# Minibinder substitutions against Acidianus Rpo8

The target was the DNA-directed RNA polymerase subunit Rpo8 from Acidianus.

Target sequence: MQSNTTEFKEDGIVNSIEAGALRDLYIVKINTDNINISLDVTRQINIFNKDEKVTIIISRTRPNFTDNDFCGQGYIVTEKKSDHGYVTIISLYGLIVRIESQQSFINKYGFNIMDHVYFCAIKS

Starting binder sequence: MTEENKKELQELKKELKKLRKEYKKKGKLNQELDTLFHFSIQGVDQKPSEDLIKFIKKFISKVKKGKIELYTVVMLNVELREILRQ

Co-folded model of the target and the binder:
Amino acid sequence: MQSNTTEFKEDGIVNSIEAGALRDLYIVKINTDNINISLDVTRQINIFNKDEKVTIIISRTRPNFTDNDFCGQGYIVTEKKSDHGYVTIISLYGLIVRIESQQSFINKYGFNIMDHVYFCAIKS
Amino acid sequence: MTEENKKELQELKKELKKLRKEYKKKGKLNQELDTLFHFSIQGVDQKPSEDLIKFIKKFISKVKKGKIELYTVVMLNVELREILRQ
Repeated sequence: MQSNTTEFKEDGIVNSIEAGALRDLYIVKINTDNINISLDVTRQINIFNKDEKVTIIISRTRPNFTDNDFCGQGYIVTEKKSDHGYVTIISLYGLIVRIESQQSFINKYGFNIMDHVYFCAIKS
Repeated sequence: MTEENKKELQELKKELKKLRKEYKKKGKLNQELDTLFHFSIQGVDQKPSEDLIKFIKKFISKVKKGKIELYTVVMLNVELREILRQ
């Protein structure tokens, strides 16, 4: 067993890759059945393509991945209720991941605020 | 943006670069803090605003007071992204 029995793992699709606020910063939007993700990436680490299928893993345990995949690590820093459900913020050493979900992400998947997690998008 | 505000941002940019270098030399520059310095500095060049001035002053004040625990730095990074988005 790799973790404390809690882990997020769902297939998703890269919906868009948008220019961010700064020249070298992009926002990758990924949708799965249960969550919508906005991920900051720099040009150097942007391996995503629009309409690409990825497996999203968010886990306390380091998953297996290759150089073709995106994997970052960091902390779940906050979750706030919004008009449309919940927004959970993960920071990958300053690259911000926003997770939108209808249910509390941390409660549904058994995470805690300030857990150290891996955020990976595994290409098929 | 007034010419006065643009000058102020350039002075703040210089101070950010100085503090970033100092923290790197002292081995205190973790990745989260380095990212915050990096994007703040790029913001001066690419997205100047009065809100950015206020933000950078707050950030510098916290750095000088040693109030840069992980949670604080992450939330400053979140705030910075909101400012840069307009």

All structures and binding effects here were predicted rather than measured, and they may be mistaken.

## Step 1: F39Q

The predicted grip of the F39Q variant on the target neither tightened nor loosened. In binder helix 2, F39 had rested against the target's L22, L25 and L95. Glutamine kept only L22, and the binder's K47 lost touch with target A21. The aromatic ring therefore seemed dispensable, but the starting sequence remained the working design.

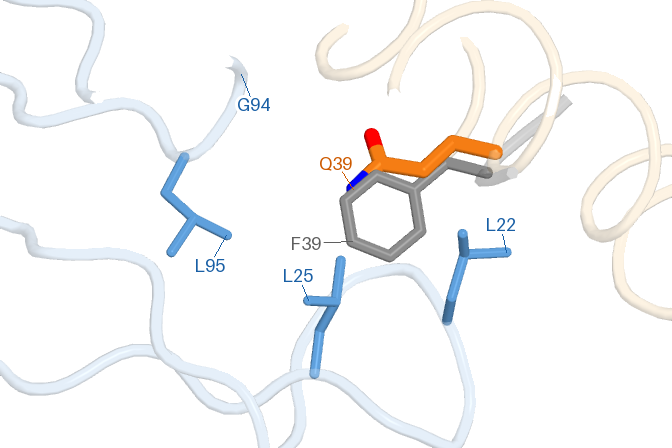
F39Q beside target L22, L25, G94 and L95, with the old side chain in gray, the new one in orange and target residues in blue. In every panel, a dashed line is a polar contact in that particular model; a bond that most other predictions lack is treated as absent in the text.

## Step 2: F39V

F39V against the working design gave the working design the advantage in predicted binding. Valine only grazed target L22 and reached neither L25 nor L95. Since polar glutamine had been tolerated, reach probably mattered more here than hydrophobicity. F39 stayed.

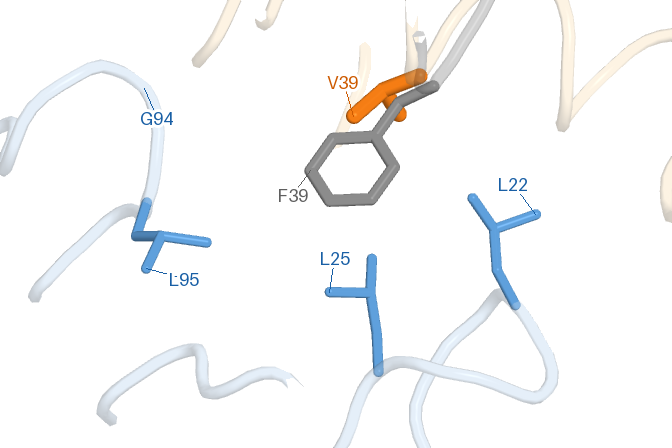
F39V beside target L22, L25, G94 and L95.

## Step 3: V78F

With V78F, the binder was expected to bind less avidly. V78, in helix 4, had sat against target I96, whereas phenylalanine met V77 and I89. The binder's E32 also lost its hydrogen bonds to the backbone of target Y93 and G94, suggesting that the ring shifted the fit. Valine was retained.

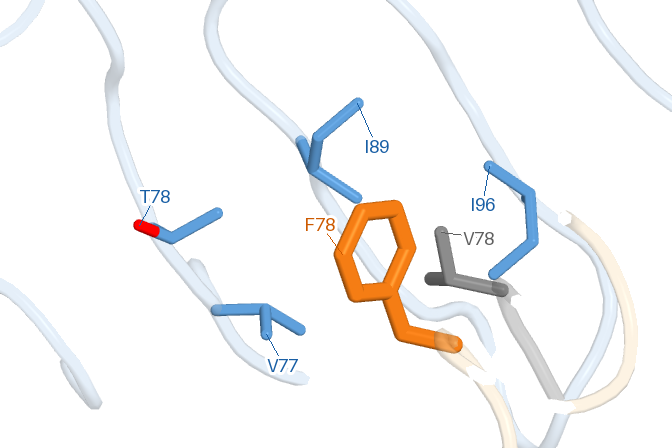
V78F among target V77, T78, I89 and I96.

## Step 4: L70R

When it came to L70R, modelled binding got worse. L70, in helix 4, had touched target Y75 and M114, and arginine kept only Y75. Elsewhere, the binder's E32 lost its bond to the target Y93 backbone, while new contacts, including a hydrogen bond from binder H38 to target D24, did not compensate. A charged side chain probably suited this hydrophobic patch poorly, and L70 stayed.

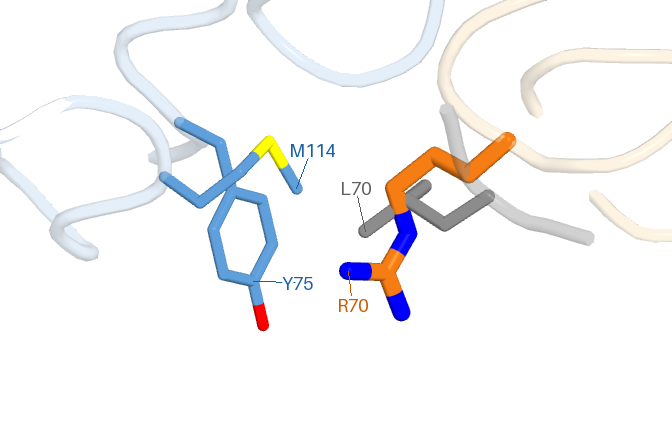
L70R next to target Y75 and M114.

## Step 5: L19Q and R81K

Carrying L19Q and R81K, the binder was predicted to bind more readily. Position 19, in helix 1, had no lasting target contact in either form. In helix 4, K81 preserved arginine's salt bridge to target D40 and hydrogen bond to the G94 backbone, while leaning on L25 instead of I96. The binder's R85 also reached target I27. Lysine's slimmer tip may have fitted better, but neither substitution was tried alone, so the credit could not be assigned. Both entered the working design.

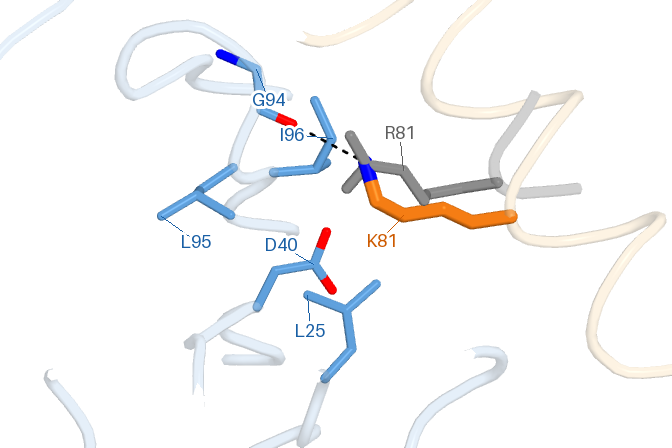
R81K with target L25, D40, G94, L95 and I96.

## Step 6: E32S and R85T

Compared with the working design, the binder carrying E32S and R85T showed a large loss of predicted affinity. E32, in helix 2, had hydrogen-bonded to target S91 and the G94 backbone and lain against Y93; the short serine merely brushed Y93. R85, in helix 4, had touched target I27 and paired with D40, though it sat near the like-charged R98. Threonine had only faint contact with target A21. Either shortening could have caused the loss, and both were dropped.

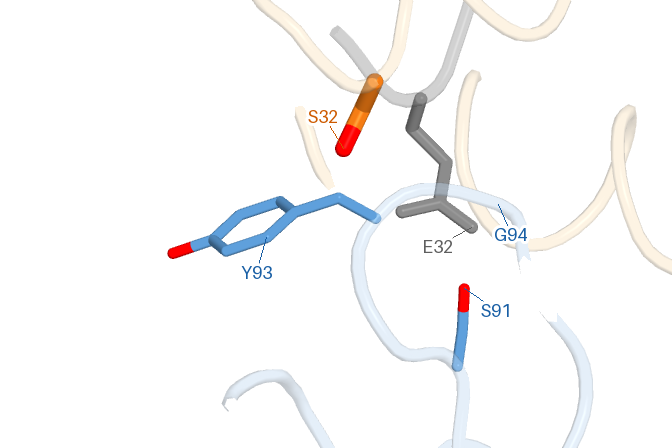
E32S near target S91, Y93 and G94.

## Step 7: K47Q

The computed grip of the K47Q variant loosened. K47, in a binder loop, had only skimmed target A21 and L22. Glutamine settled against A21 and hydrogen-bonded to its backbone, and binder M75 gained contact with target T78. These added contacts did not explain the decline. Lysine was kept.

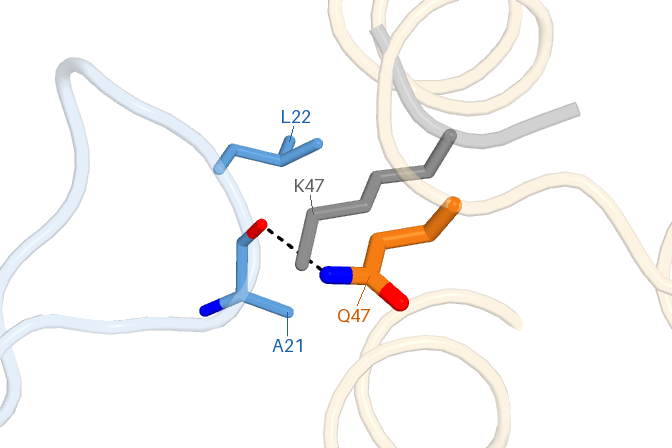
K47Q beside target A21 and L22.

## Step 8: V74L

Between V74L and the working design, the predicted advantage went to the variant. V74, in helix 4, had contacted target V77 and S91. Leucine gave up S91, kept V77 and extended to Y75 and M114. Its neighbors adjusted: binder Y71 moved from target V77 to M114, and binder M75 took up V77. Binder T35 also settled against target Y93, while V78 and R85 lost target I96 and I27, respectively. The extra carbon probably helped fill the hydrophobic patch on the target's strands. V74L joined the working design.

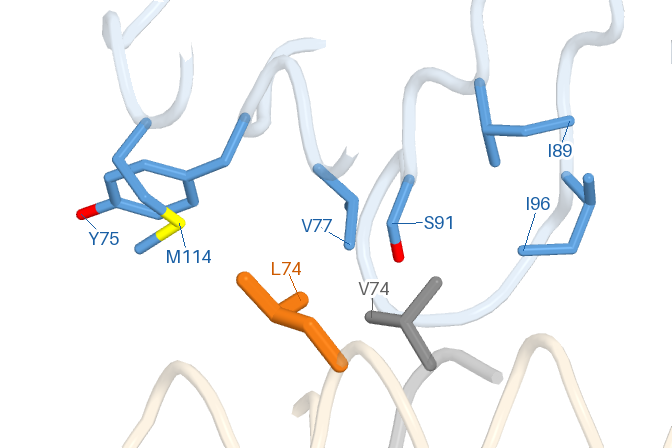
V74L among target Y75, V77, I89, S91, I96 and M114.

## Step 9: Q19F and Q31M

With Q19F and Q31M, the binder was expected to bind much as before. Position 19 still made no consistent target contact, and M31, in helix 2, lay against target Y93 as glutamine had. The added hydrophobicity brought no evident benefit, and neither substitution was kept.

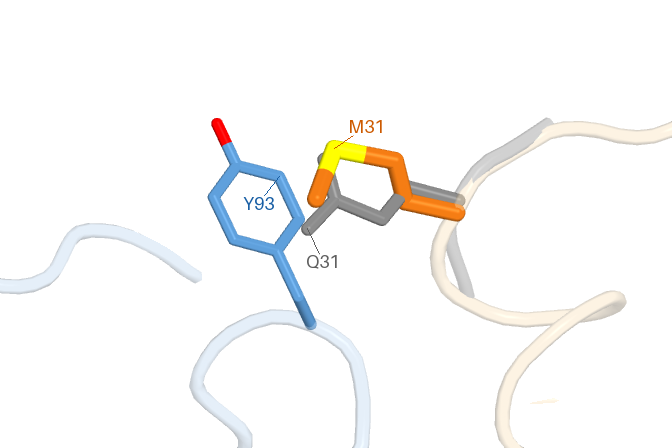
Q31M next to target Y93.

## Step 10: Q46N

For Q46N, predicted binding got far worse. Q46, in helix 2, had nestled against L22 and R23 in a target loop and hydrogen-bonded to the R23 backbone. Asparagine offered the same amide on a chain one carbon shorter, but lost the bond and only grazed target A21, L22 and R23. The amide apparently needed glutamine's reach, so Q46 stayed.

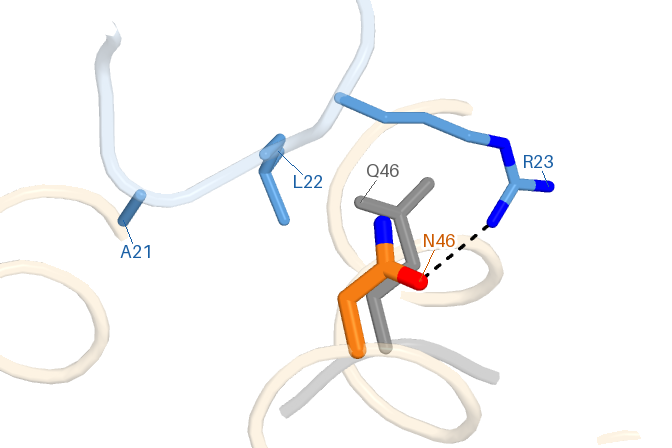
Q46N beside target A21, L22 and R23.

## Step 11: Q46K

Bearing Q46K, the binder was predicted to bind far less readily. Lysine lost glutamine's packing and backbone hydrogen bond, and placed a positive charge near target R23. Length alone seemed insufficient, and repulsion may have added to the cost. The working design was unchanged.

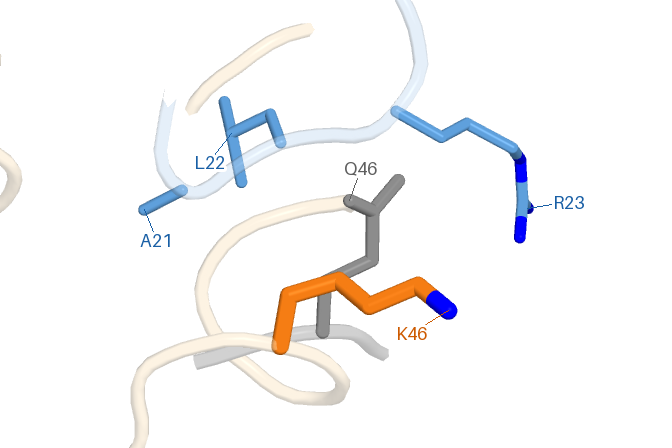
Q46K beside target A21, L22 and R23.

## Step 12: Q31K

Relative to the working design, the Q31K binder showed essentially no change in computed affinity. Lysine maintained the contact with target Y93, although binder Q42 lost touch with target L22. Glutamine, methionine and lysine may all have offered enough aliphatic chain to lie against the ring. Q31 was retained.

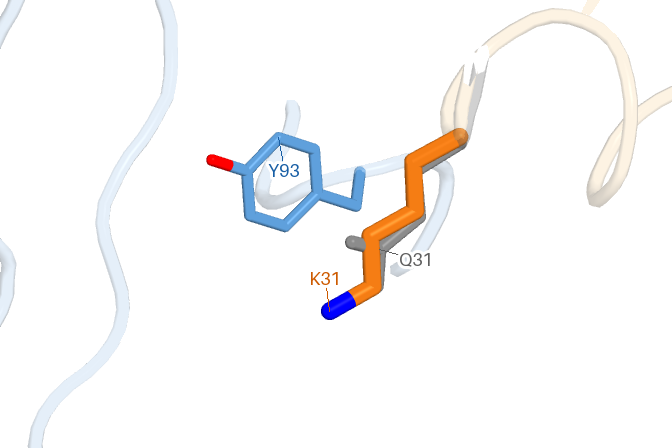
Q31K next to target Y93.

## Step 13: Y71H

The modelled grip of the Y71H variant was neither tighter nor looser. In helix 4, histidine touched target M114 as tyrosine had, and binder M75 picked up target T78. The smaller ring appeared adequate, but the working design kept Y71.

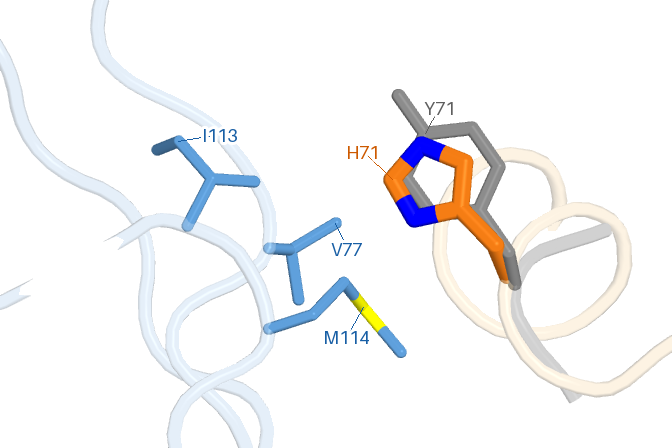
Y71H near target V77, I113 and M114.

## Step 14: Q46L and Y71H

Q46L with Y71H against the working design gave the working design a large advantage in predicted binding. H71 again touched target M114. L46 preserved the packing against target L22 and R23, but its side chain could not hydrogen-bond to the R23 backbone. Binder Q42 bonded to that backbone instead without rescuing the result, and binder N77 lost contact with target G94.

Because Y71H alone had been neutral, Q46L was the likely cause. All three replacements for Q46 had lost its hydrogen bond, pointing to that bond as the important feature. Neither substitution was carried forward.

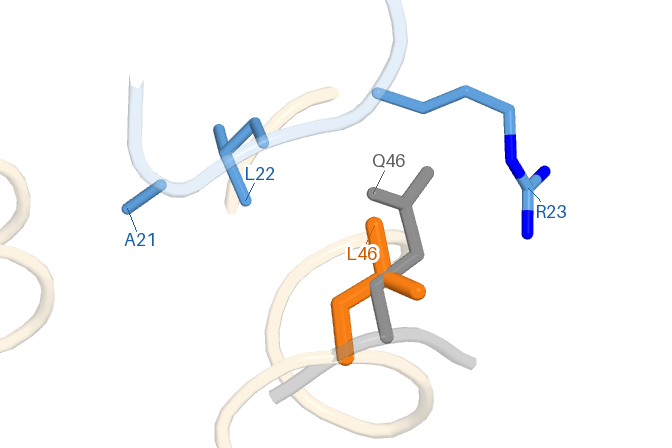
Q46L beside target A21, L22 and R23.

## Step 15: L70W

With L70W, the binder was expected to bind far less avidly. Tryptophan touched target Y75 and M114 as leucine had, but the binder's L74 lost M114, and a new hydrogen bond from binder Q42 to target D24 did not make up for it. The bulky ring may have crowded the patch. Both replacements for L70 had been larger and had cost a contact with M114, and leucine stayed.

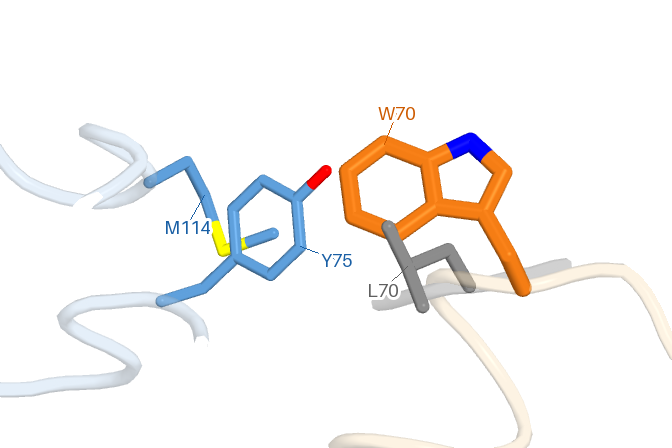
L70W next to target Y75 and M114.

## Step 16: R85E

In the case of R85E, predicted binding got better. By this stage, R85 only brushed target A21 and I27. Glutamate sat near the like-charged target D40, while binder K81 lost its hydrogen bond to the target G94 backbone and binder N77 lost contact with that same glycine. These contacts did not account for the gain. Removing a positive charge once close to target R98 may have helped, but that was conjecture. R85E entered the working design.

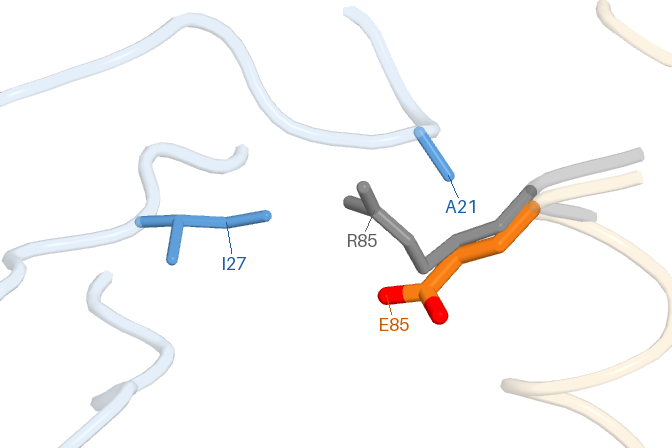
R85E near target A21 and I27.

## The final design

The best design overall carried L19Q, V74L, R81K and R85E. It was predicted to bind far better than the start, and its interface was modelled with confidence.

Final binder sequence: MTEENKKELQELKKELKKQRKEYKKKGKLNQELDTLFHFSIQGVDQKPSEDLIKFIKKFISKVKKGKIELYTVLMLNVELKEILEQ

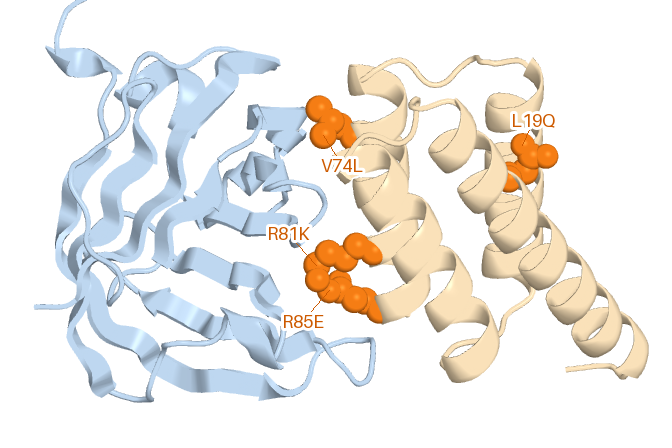
The final complex, with the target in pale blue, the binder in pale orange and the side chains that differ from the start as orange spheres.

## What the target wants from a binder

Along helix 2, the predictions favored glutamine at binder position 46, hydrogen-bonded to the target R23 backbone; shorter, positive and nonpolar replacements all fared much worse. Position 39 needed enough reach to meet target L22, which phenylalanine or glutamine supplied and valine did not. Beside target Y93, position 31 tolerated several long side chains, and T35 held its backbone hydrogen bond. E32 seemed worth keeping, although its replacement was never tried alone. In the nearby binder loop, lysine was preferred to glutamine at 47.

Along helix 4, the predictions favored medium-sized aliphatic side chains: leucines at 70 and 74 against target Y75, V77 and M114, with valine at 78. Position 71 accepted tyrosine or histidine. The best design paired K81 with target D40 and preferred glutamate to arginine at 85, for reasons that remained unclear. The predictions argued against arginine or tryptophan at 70, phenylalanine at 78 and, above all, giving up the glutamine at 46.